# Designing a minibinder against the ribonuclease P protein component

The target is the ribonuclease P protein component from Hyphomicrobiales.

Target sequence: MNEPEACVSALMRDDSQTPEISRLKRRADFQRAARGRRARMEAFALQANRRAAAPDGLGPRVGFTVTKKLGDAVLRNRIRRRLKEAVRLARDLETRPDHDYVVMAQKEALARPFALLQSDLIRAFSLVHSSAARSAPARPSNDRDKRR

Starting minibinder: PPPARLRLIVSLRDKETGETASVEIDGDPGASAAAQRRSLLREFEAFRRKYADEYEVGYSIERLPAAQ

Every structure and outcome here is a computed prediction of binding, and none comes from an assay.

## The binder's helix and second strand

We begin with F47->T and E54->W, a pair predicted to be severely damaging. In the starting design, our template, binder F47 rests against target S130, while binder E54 has no stable partner. The mutant cannot be placed on the target with confidence. Threonine may be too small to replace the ring, though we cannot rule out the tryptophan as the cause.

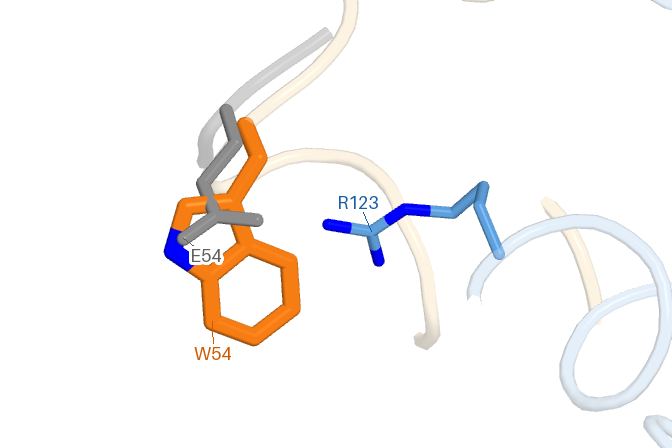
E54->W near target R123, with the variant overlaid on the template's pose, the old side chain gray, the new one orange and target residues blue. The close-ups each come from a single predicted structure, whose polar contacts are dashed; the description keeps to bonds found in a majority of the models.

Next come V23->E and K50->S, also predicted to be highly damaging, so the template stands. Binder V23, on the second strand, normally lies against target L127, and binder K50 hydrogen-bonds to target S130. No reliable pose emerges. A charge beside a leucine is a plausible culprit, since burying it means stripping away its water.

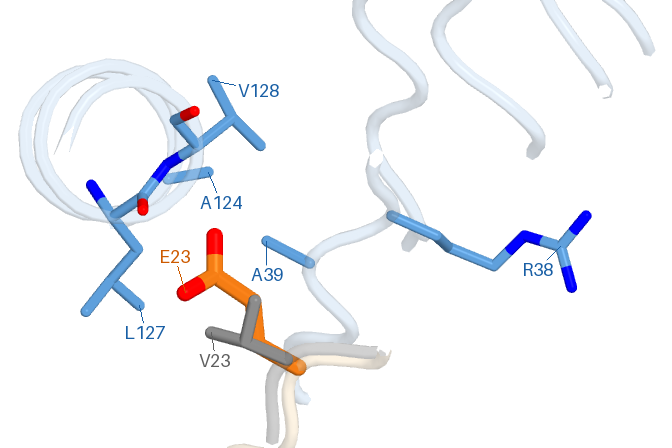
V23->E overlaid on the template's pose, among target R38, A39, A124, L127 and V128.

The design with A21->P and K50->T is predicted to be advantageous and becomes the template. The pose shifts, with binder P21 touching target M41 as the alanine did, and T50 giving up the hydrogen bond to target S130. That bond therefore looks dispensable. Proline may stiffen the loop leading into the strand, but the contacts alone do not explain the gain.

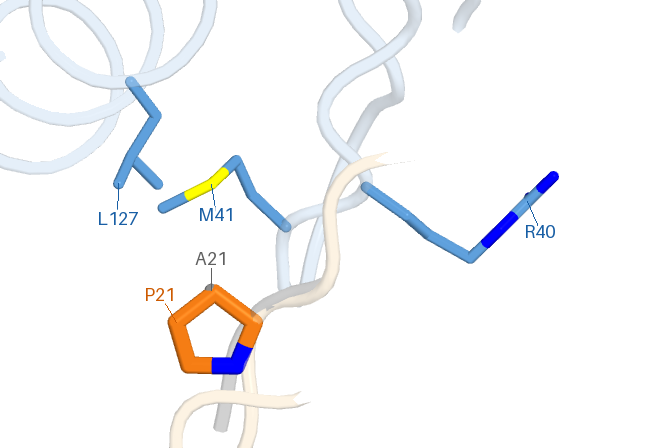
A21->P beside target R40, M41 and L127.

On this template we try V23->S, R49->E and Y51->F. The predicted effect is very damaging, and none is kept. Binder V23 had nestled against target A39 and L127, Y51 had touched L127 and hydrogen-bonded to S130, and R49 had no steady partner. Now the pose is uncertain. Serine offers less nonpolar surface and phenylalanine lacks the hydroxyl, so either loss could matter.

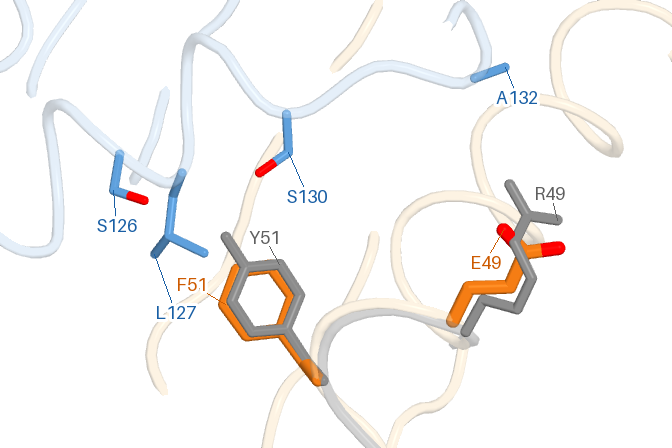
Y51->F and R49->E overlaid on the template's pose, with target S126, L127, S130 and A132.

## Around target R37 and R40

Together, S22->I, S39->Y and A46->M are predicted to be advantageous, and all three enter the template. In a shifted pose, binder I22 keeps its backbone hydrogen bond to target R40 and adds packing against it. Binder Y39 reaches target R37 with a hydrogen bond the serine did not make. Binder M46 spreads across target S130, S131 and A132, where alanine met only A132. Larger side chains seem to fill available room, though this design cannot tell us which matters most.

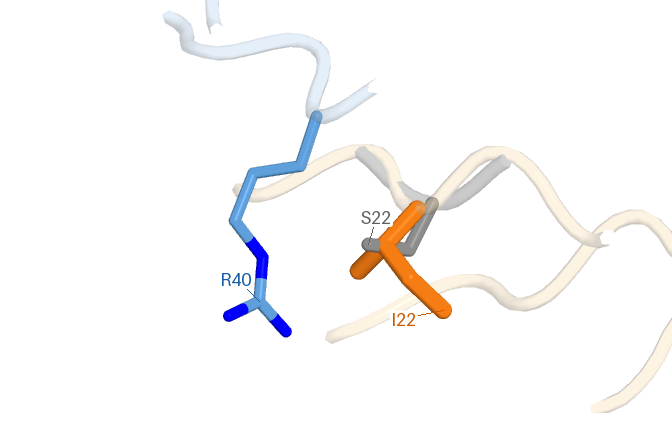
S22->I beside target R40, with the old binder overlaid on the new pose.

F47->Y with S60->A is predicted to be tolerated, with no clear change, so we keep the template. Binder Y47 trades packing on target S130 for packing on L127, and hydrogen-bonds to R37 and the L127 backbone. Binder position 60 stays out of contact. As the pose moves, however, binder V23 leaves target L127 and binder E43 loses its bond to the target's A132 backbone. Gains and losses may simply cancel.

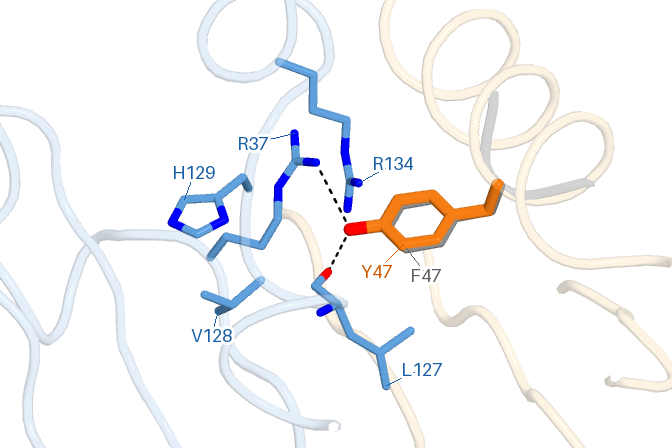
F47->Y near target R37, L127 and V128, with the old binder overlaid on the new pose.

What about R5->W with I22->S? This design is predicted to be tolerated, about level with the template, which stays. Binder position 5 has no steady contact either way. The restored S22 loses the packing on target R40 but keeps the backbone bond, hinting that the earlier gain owes more to binder Y39, M46 or both.

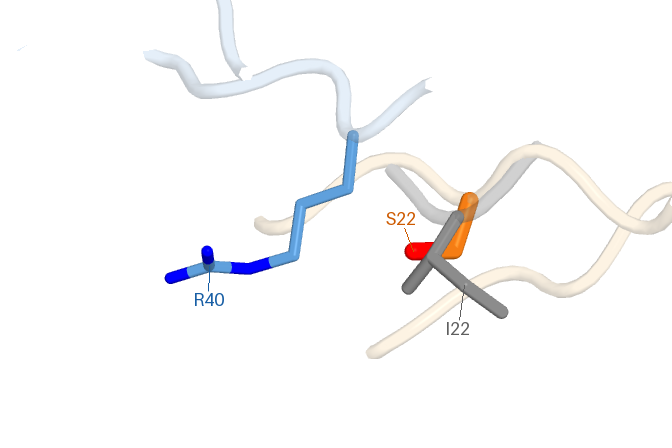
I22->S beside target R40, with the old binder overlaid on the new pose.

Combining D14->N, I22->S and F47->Y is likewise predicted to be tolerated, without displacing the template. Binder position 14 loses a faint contact with target R123, and S22 retains only its backbone bond. Binder Y47 again bonds to target R37 and the L127 backbone, this time staying against S130, while binder E54 gains a salt bridge to R123. Notice that extra polar contacts need not help, perhaps because they replace bonds to water.

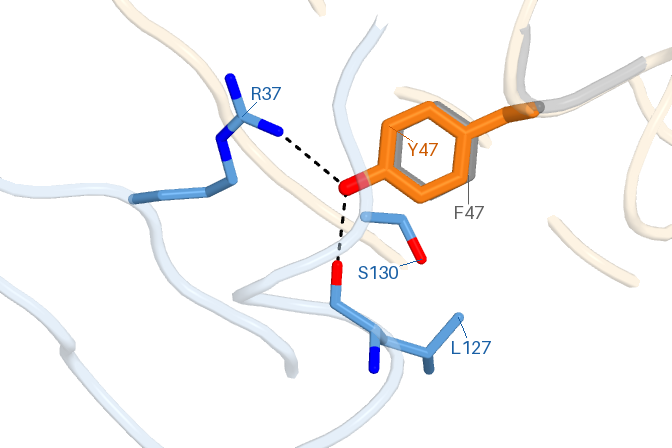
F47->Y among target R37, L127 and S130, with the old binder overlaid on the new pose.

## The strand pairing and target L127

For E24->T, E45->Y and Y59->D, the prediction is strongly damaging, and we discard them. Binder E24 had lain against target R38 and formed salt bridges with R38 and R40. Threonine preserves only the backbone bond to R38. The pose shifts, and binder M46 leaves target S130 and S131. Losing an acid between arginines is a likely cost. Binder positions 45 and 59 make no steady target contact, but their mutations could disturb the fold.

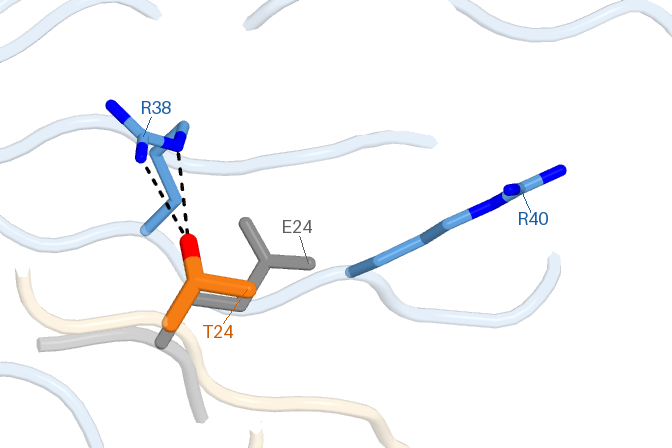
E24->T beside target R38 and R40.

V23->Q with Y51->L is predicted to be severely damaging too, leaving the template in place. Both original binder residues touch target L127, and Y51 also bonds to S130. With them replaced, there is no dependable pose. Glutamine brings a polar group to a nonpolar contact, and leucine cannot supply the hydrogen bond, so either could be responsible.

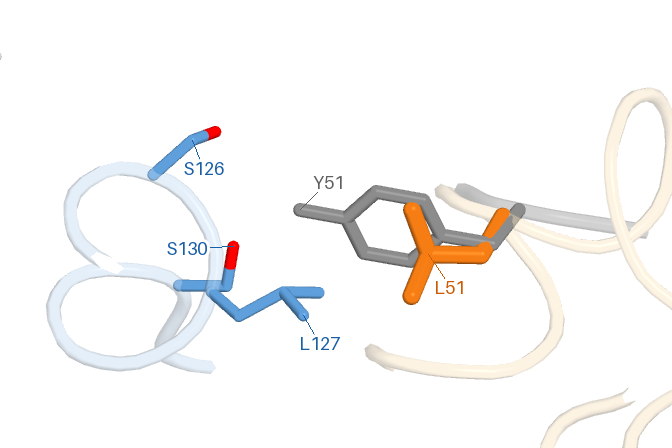
Y51->L overlaid on the template's pose, near target S126, L127 and S130.

We turn to V23->D and R49->Y, which are predicted to be highly damaging and are dropped. Again the pose is unresolved. Binder R49 had no steady target contact, so suspicion falls on the aspartate replacing the valine against target L127. Every polar replacement of binder V23 has accompanied this result, although always alongside other mutations.

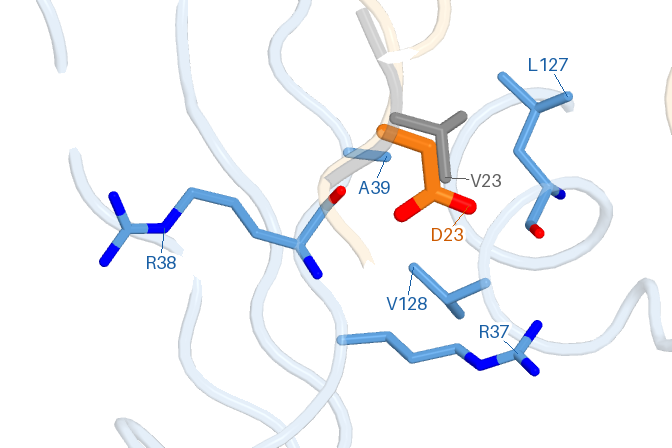
V23->D overlaid on the template's pose, among target R37, R38, A39, L127 and V128.

## The binder's loop and helix face

The combination E19->Q, I25->T and F47->Y is predicted to be damaging, and the template holds. Binder Q19 escapes the repulsion from target E42 and D120 but forfeits the salt bridge to R112. Binder T25 hydrogen-bonds to target R37 where isoleucine had packed against it. In the shifted pose, binder Y47 bonds to target R37 and the L127 backbone, and binder M46 leaves S130. Since Y47 was tolerated before, the other mutations are the likelier cause.

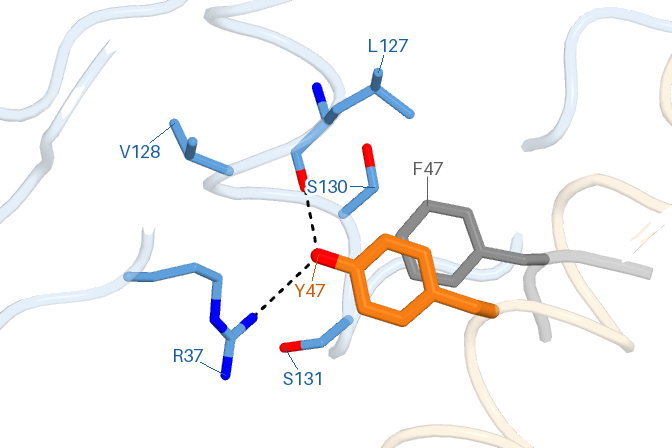
F47->Y among target R37, L127, V128, S130 and S131.

With E43->L, E45->L and M46->R, we have a design predicted to be very damaging, and we set it aside. Binder E43 had formed a salt bridge with target R37 and bonded to the A132 backbone; leucine merely rests against A133. Binder R46 reaches only A132, and position 45 stays out of contact. The pose shifts, breaking the links from binder E24 to target R38 and binder Y39 to target R37. Removing acids and adding an arginine probably suits this positively charged surface poorly.

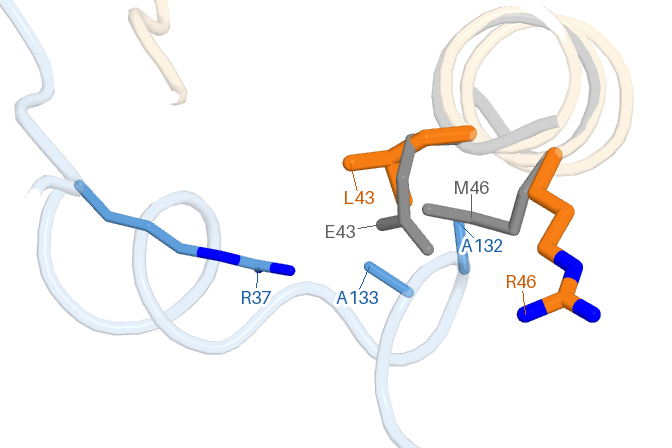
E43->L and M46->R near target R37, A132 and A133, with the old binder overlaid on the new pose.

## The rim and the binder's other strands

L41->F with R49->Y is predicted to be tolerated, essentially matching the template, which we retain. Neither binder position steadily touches the target before or after, though binder R7 moves near the like-charged target R38. Tolerance of Y49 here strengthens the case against the earlier V23->D.

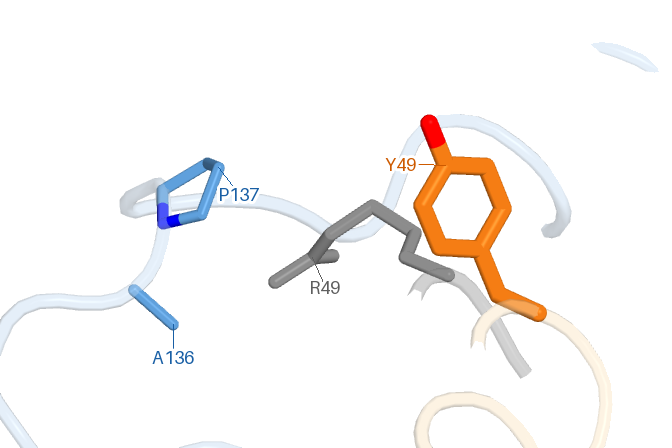
R49->Y with target A136 and P137.

The mutations S60->A and R63->Q are predicted to be tolerated, making no real difference, and are not carried forward. Both sit on the binder's third strand without stable target contacts, which probably explains the indifference. Binder R7 again approaches target R38.

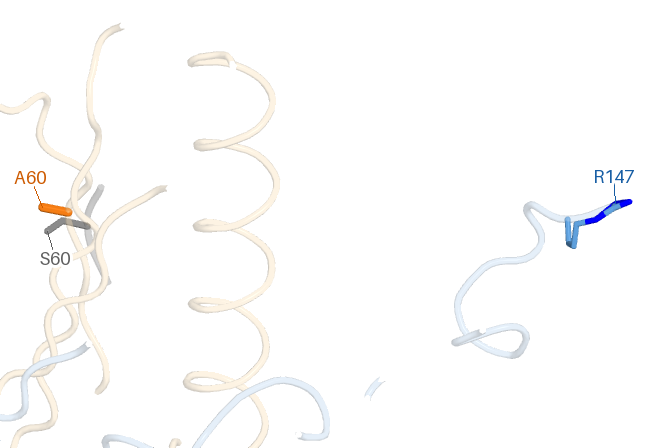
S60->A with target R147.

L12->V with Y59->W is predicted to be damaging, so the template is unchanged. Binder L12 reaches from the first strand to target L127, and the shorter valine loses that contact. Binder R7 nears target R38, as it did in tolerated designs. The lost packing is a reasonable explanation, though binder W59, which has no steady target contact, could affect the fold.

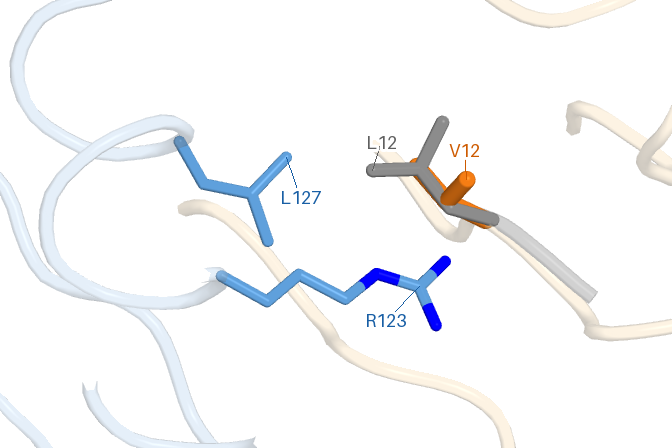
L12->V near target R123 and L127.

## The whole interface

The best design overall carries A21->P, S22->I, S39->Y, A46->M and K50->T. It is predicted to bind better than the starting design, with a confidently modelled interface.

Final minibinder: PPPARLRLIVSLRDKETGETPIVEIDGDPGASAAAQRRYLLREFEMFRRTYADEYEVGYSIERLPAAQ

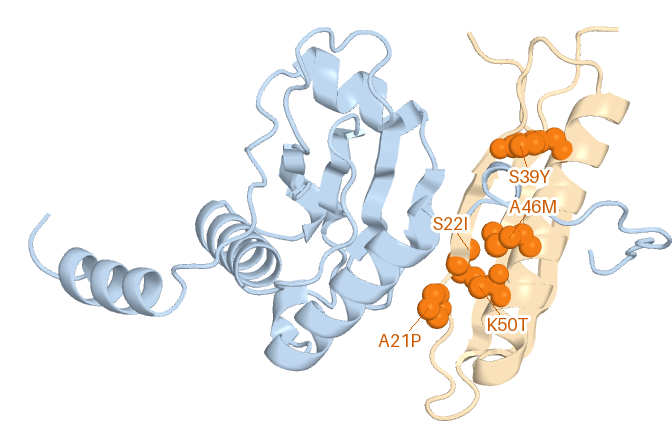
The final complex, with the target pale blue, the binder pale orange and side chains that differ from the start as orange spheres.

So what does this target want? Bearing in mind that our mutations always come in groups, the predictions favor a binder strand paired through its backbone with target R38 and R40, and nonpolar cover for target L127 from binder L12, V23 and Y51. They favor acids facing the arginines: binder E24 at R38 and R40, E43 at R37 and perhaps E19 at R112.

Along the binder's helix, they favor an aromatic ring at 47, tyrosine at 51 to bond with target S130, and the combination of Y39 at target R37 with M46 across S130 to A132. Binder P21 and T50 are favored as a pair, while position 22 accepts serine or isoleucine.

The predictions argue against polar residues at binder position 23, a shorter side chain at 12, and giving up the acids at 24 and 43. They offer little reason to add hydrogen bonds at the expense of existing packing.